# An antibody Fv against a HicB-like antitoxin

The site on this bacterial HicB-like antitoxin domain-containing protein posed a mixed chemical problem. Aromatic and small nonpolar residues lay among acidic and polar ones, so a binder had to cover greasy surface while leaving polar groups with partners or water. Every structure and binding outcome here came from prediction, with nothing measured.

Target sequence: MGKTRAYKVIFEPAEEGGYTVYVPSLPGCISEGDTYEEALANVKEAIKGWIEVSEQFGDEIPQSDVIVDVVEISLSDEQTA

Starting Fv: VH: QVQLVESGGGVVQPGRSLRLSCAASGFTFSNNHMHWIRQSPGKGLEWVAIILFGGGKKYYADSVKGRFTISRDNSKNTLYLQMNSLRAEDTAVYYCAKLKPYFRGSSKAMDVWGQGTTVTVSS VL: DIQMTQSPSTLSTSVGDRVTITCRASQSVDDKLAWYQQKPGKAPKLLIYKASSLESGVPSRFSGSGSGTEFTLTISSLQPDDFATYYCQQEAKGYTFGQGTKLEIK

Folding the sequences together gives this model.
């Protein structure tokens, strides 16, 4: 039975369509796909590859402990561009 | 055609610096971890460094830590090795290599190597 | 650091012979072992990965076996193109290569 780990990921829509996905807790762990489902599958494989090398060299594997929140601010009508 | 081409080797005096480049083509460079390996008559094949596909982690052999820096520019499909404070024992043919594509159950074996570039450190 | 020791260092043999090269690790590497072939003036070429899996395009006369600390590369019937130096490499903890086995014409 394998261990399940969870990582928060950020999907960014690409200009040509599809998505770029990155993993905040894993520096440089990025992937992409033409659809959400493809990008999700690809980032899972990227995470596994990232972790596998860290384990190979005996590094501690970062945990996904980032917090995502929404902050509301007020801007004056004169703040444009 | 997957291809890796190293450049930047030469003859230098101890204490000097060199920068090696590895131009990649025929595969999605940004999806691959990249390595430098060197080979000398005295030490045979010796792994030097790895950089992960996104550039976020790097690891070095103890013999080069603090002197060598691996880096990559994914927009140019190019891998680099900055070699500072060179010593006679750094004399070798330097290869860049990629791992087999990462998929579940994939090996970390180095399936494509460049032809190598020669670095000679002598006084 | 995991040391990899190959034996023999040099092997003199003839076309058609069955060749066996051994690689021993100083501690267990499970199945995380690769074999490479290198000819003079050329980069190493991957033959076997994960101890026993044959790389695409490699002739079936090559085979690998073993796990843990003892590994074997076998060439079932040696061909003229097979005279080269062979290296094992572990990928369990970092990367370490064996010192090589040179296969020469008898």

HC and LC mark the binder's heavy and light chains, each numbered sequentially. Every candidate was made from, and compared with, the template, meaning the best design so far.

## HC CDR-H1 and CDR-H2

The first candidate carried HC F53L, at a phenylalanine that rested against target C29 and A46. It was expected to be a weaker binder and was dropped. The complex could not be modelled reliably, so a need for the broad aromatic ring was only an inference.

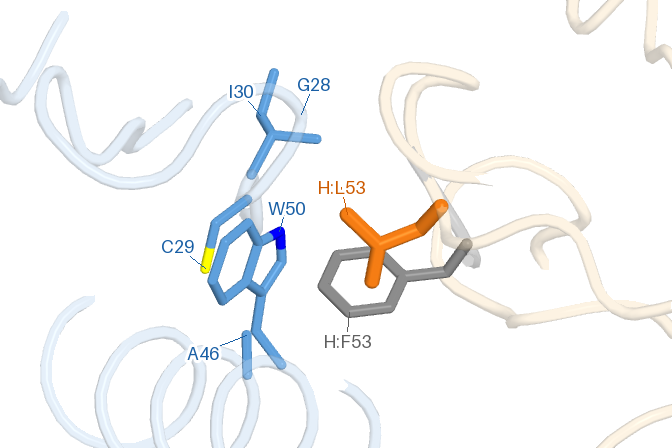
HC F53L near target C29, A46 and W50, with the old side chain gray, the new one orange and target residues blue. Here and below, any dashes link polar atoms that lie close in one sampled model; a bond that most other predictions lack is treated as absent in the text.

HC H33Y replaced a histidine that hydrogen-bonded to the backbone of target G49 and lay against V53. The prediction was again for a weaker binder. No dependable pose emerged, but tyrosine may have been too long to keep that bond.

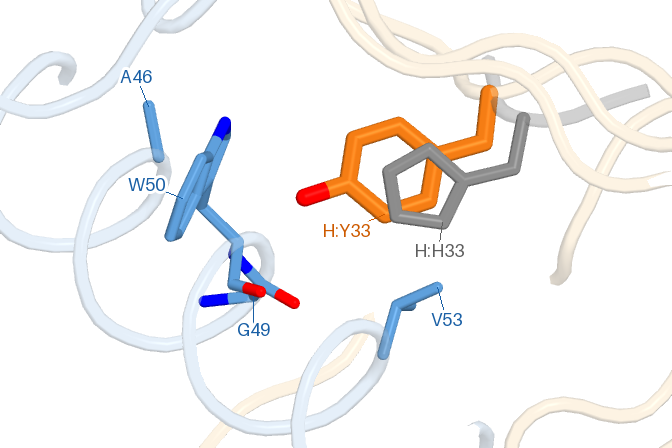
HC H33Y beside target G49, W50 and V53.

HC G56I put a side chain on a glycine that only grazed target P27 and G28. This candidate was expected to be a stronger binder and became the template. Isoleucine settled against both loop residues, and the added nonpolar contact probably outweighed the loss of a hydrogen bond from the HC R104 backbone to target E45.

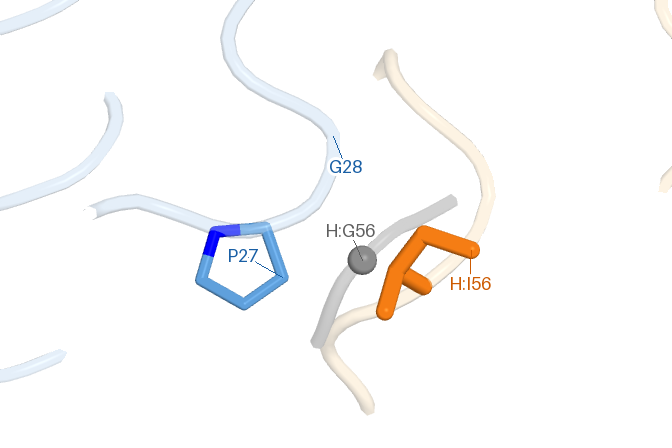
HC G56I beside target P27 and G28.

## HC CDR-H3, LC CDR-L3 and neighboring positions

HC G105A altered a CDR-H3 glycine with no consistent target contact. Predicted binding stayed about level, and the template was kept. Alanine found no steady partner either.

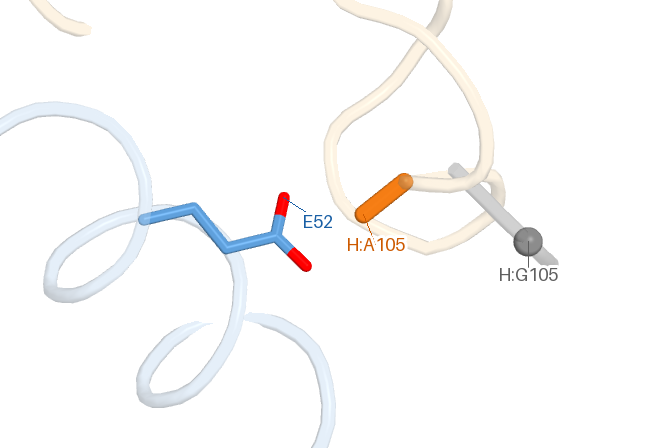
HC G105A near target E52, with the old binder superposed on the new pose.

HC F103Y added a hydroxyl to a ring at the fringe of target E45. The candidate was expected to bind much as before and was set aside. Tyrosine remained just as peripheral, which likely explained the indifference.

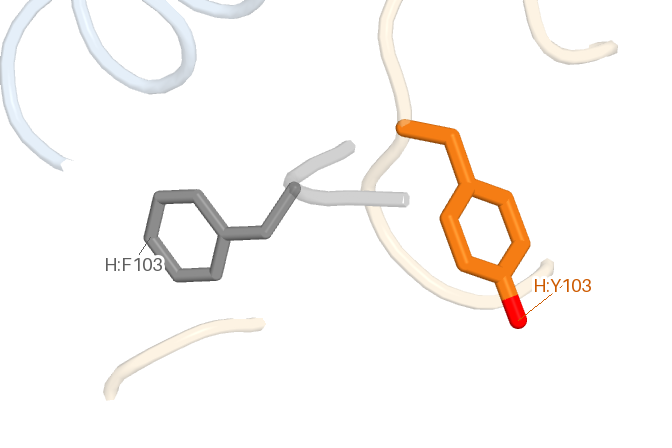
HC F103Y, with the old binder superposed on the new pose.

One candidate combined HC Y59N, HC K108R and LC G94S. HC Y59 in CDR-H2 had covered target V53, F57 and D59 and hydrogen-bonded to D59, HC K108 had leaned on target E52, and the LC G94 backbone had hydrogen-bonded to target Q56. The combination was expected to be a weaker binder and was discarded.

HC N59 kept the target F57 contact and D59 bond but no longer reached V53. HC R108 traded target E52 for a hydrogen bond to Q56. LC S94 met target F57 and still bonded to Q56, though no longer backbone to backbone. Lost packing or backbone pairing could have been responsible, but no single mutation could be blamed.

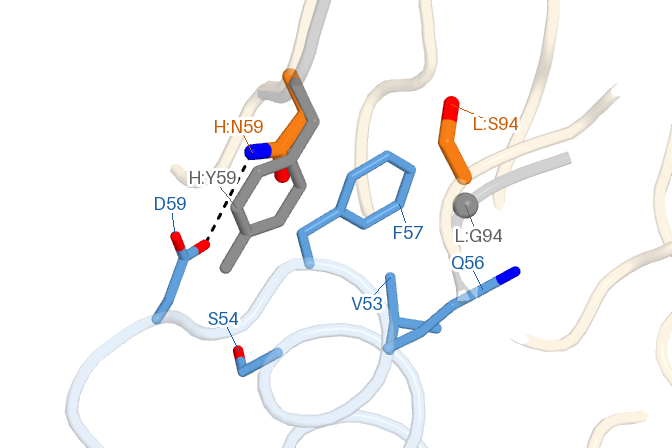
HC Y59N and LC G94S around target V53, Q56, F57 and D59.

Another combination joined HC Y102F, LC E91L and LC K93Y. HC Y102 had skimmed target E45 and G49, the LC E91 backbone had hydrogen-bonded to target Q56, and LC K93 had brushed the same glutamine. A stronger binder was expected, and all three mutations entered the template.

HC F102 sat against target E45, A46 and G49, while the LC contacts were unchanged. Closer ring packing may have helped, as may removing a negative charge near an acidic surface, but the credit belonged to the set.

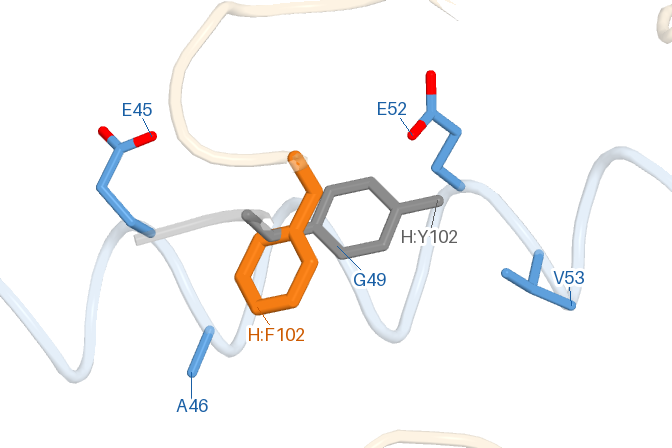
HC Y102F beside target E45, A46 and G49.

HC F102Y restored the hydroxyl on the ring now lying against target E45, A46 and G49. Expected binding was about the same, so phenylalanine stayed. Tyrosine retained only a glancing contact with target E45, suggesting that the closer packing alone had not produced the earlier gain.

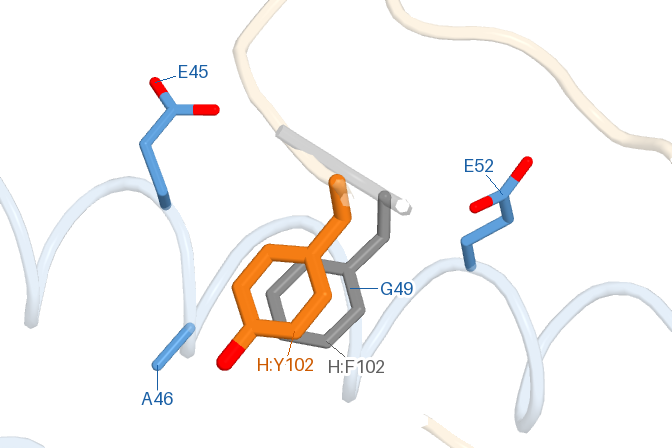
HC F102Y near target E45, A46 and G49.

LC Y93K reversed another of those mutations, at the edge of target Q56. This was expected to be neither a stronger nor a weaker binder, and tyrosine was retained. Lysine made equally faint contact, and LC G94 lost its backbone-to-backbone bond with target Q56 at no evident cost.

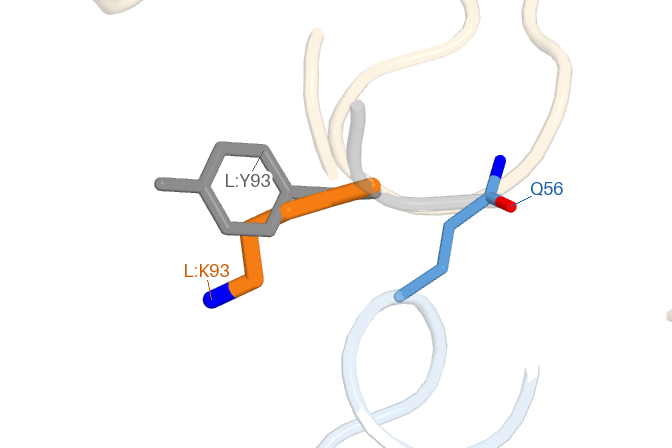
LC Y93K beside target Q56.

HC G105L enlarged a glycine that by then just reached target E52. The prediction was for comparable binding, leaving the template unchanged. Leucine lay against target K48, a contact perhaps too exposed to add much.

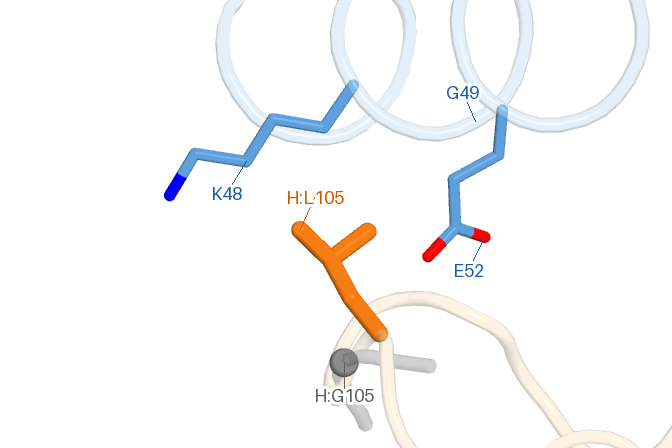
HC G105L near target K48, G49 and E52.

LC Y93S removed the ring that brushed target Q56. No clear change in binding was expected, and the mutation was not adopted. Serine stayed marginal, and the backbone pairing of LC G94 with target Q56 again disappeared. Apparently neither that bond nor the side chain at LC 93 was decisive.

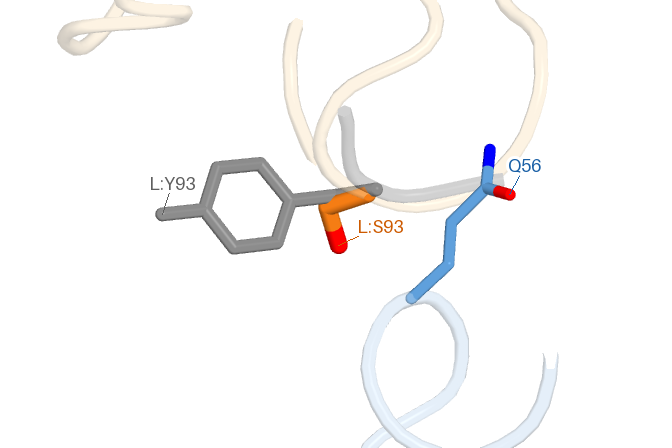
LC Y93S beside target Q56.

LC A92S changed the adjacent alanine, also in slight contact with target Q56. The candidate was expected to match the template, which remained in place. Serine came no closer, so its hydroxyl presumably had little to contribute.

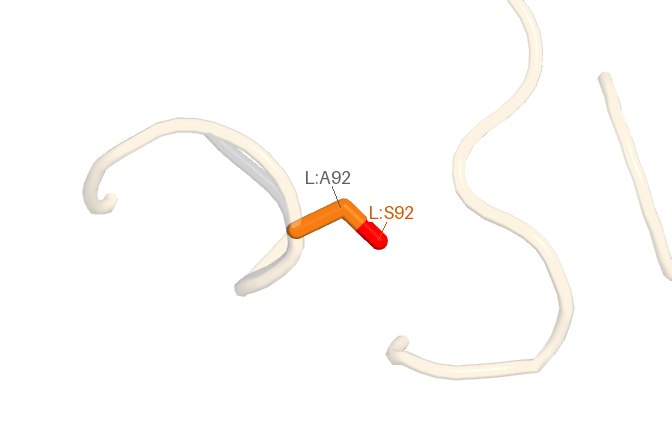
LC A92S, with no target residue close enough to be drawn.

## HC CDR-H2 and CDR-H3

HC G54L replaced a CDR-H2 glycine that lightly met target G28. It was expected to be a much weaker binder and was rejected. No trustworthy pose was obtained, though crowding or a disturbed turn was plausible, since glycine permits backbone angles that other residues resist.

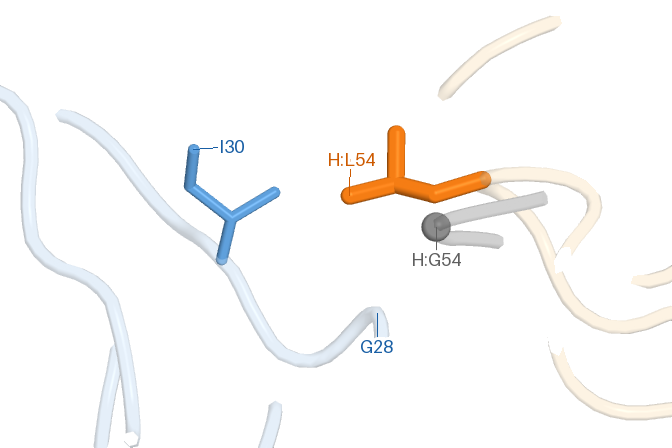
HC G54L near target G28 and I30.

HC Y59V shortened the tyrosine that spanned target V53, F57 and D59 and hydrogen-bonded to D59. Predicted binding hardly moved, and tyrosine stayed. Valine touched only target F57, which HC I50 no longer reached. The contacts did not explain why these losses were tolerated.

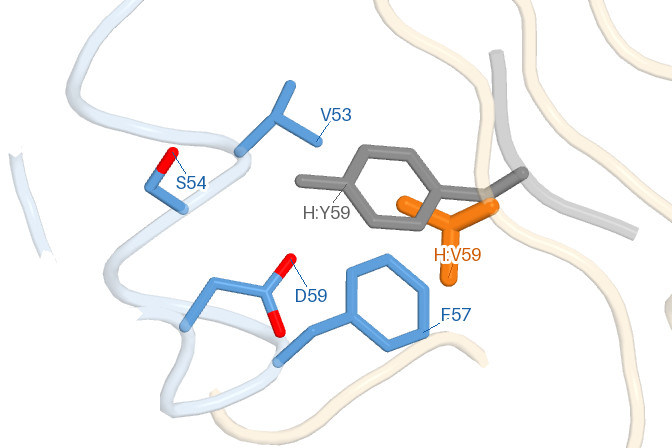
HC Y59V beside target V53, F57 and D59.

HC G54M placed a flexible side chain on the glycine bordering target G28. A much weaker binder was again expected, and glycine was kept. Methionine contacted target G28 and I30, but HC F53 lost its contact with target W50. Together with the leucine result, this suggested that bulk here distorted the loop that positioned HC F53.

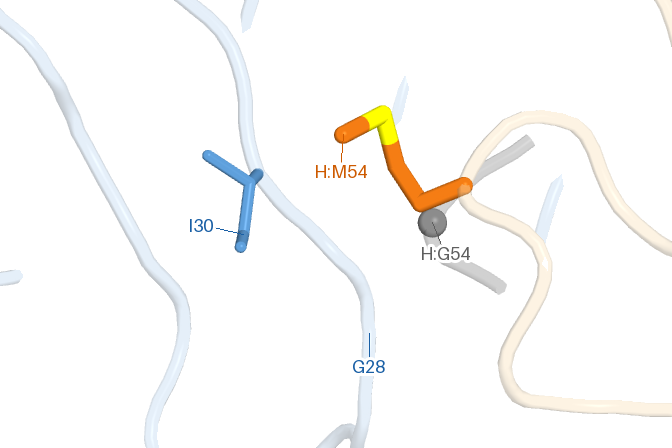
HC G54M near target G28 and I30.

HC R104S exchanged a CDR-H3 arginine that had no persistent target contact in the template. This candidate was expected to be a stronger binder and was carried forward. Serine itself only grazed target E52, but neighboring HC F103 gained contact with target A46. The smaller residue may have let the loop settle against the helix.

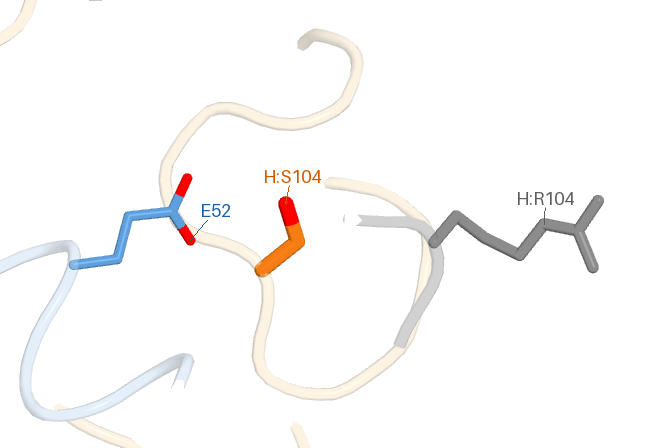
HC R104S near target E52, with the old binder superposed on the new pose.

## The whole interface

The best design carried HC G56I, Y102F and R104S with LC E91L and K93Y. It was expected to be a much stronger binder than the starting Fv, and its interface was modelled with confidence.

Final Fv: VH: QVQLVESGGGVVQPGRSLRLSCAASGFTFSNNHMHWIRQSPGKGLEWVAIILFGGIKKYYADSVKGRFTISRDNSKNTLYLQMNSLRAEDTAVYYCAKLKPFFSGSSKAMDVWGQGTTVTVSS VL: DIQMTQSPSTLSTSVGDRVTITCRASQSVDDKLAWYQQKPGKAPKLLIYKASSLESGVPSRFSGSGSGTEFTLTISSLQPDDFATYYCQQLAYGYTFGQGTKLEIK

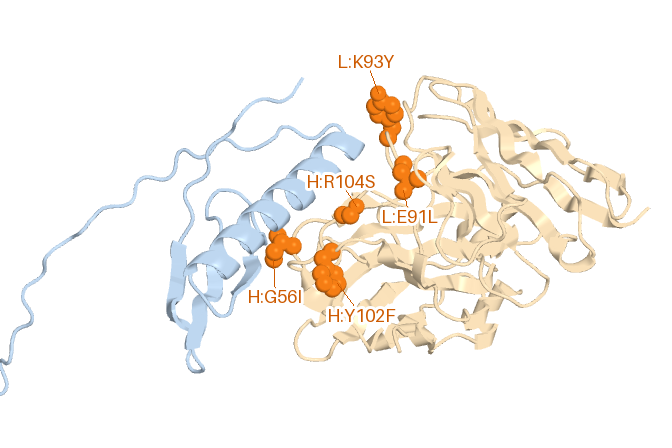
The final complex, with the target pale blue, the binder pale orange and the mutated side chains as orange spheres.

The predictions favored nonpolar coverage centered on CDR-H2. HC W47, I50, L52 and Y59 covered the patch formed by target W50, V53 and F57, although valine also served at HC 59. An aromatic HC F53 suited target C29, A46 and W50, and a branched nonpolar HC I56 suited target P27 and G28.

Polar contacts framed this core. HC H33 bonded to the target G49 backbone, and HC K57 formed a salt bridge with target D59. LC Y95 and the backbones of LC L91 and G94 held target Q56. In CDR-H3, a small serine at HC 104 was preferred to arginine, with HC F103 against target E45 and A46, and HC G105 and S106 bonding to target E52.

Mutations at HC 105, LC 92 and LC 93 made little predicted difference. The models argued against leucine at HC 53, tyrosine at HC 33 and, above all, a bulky replacement for HC G54.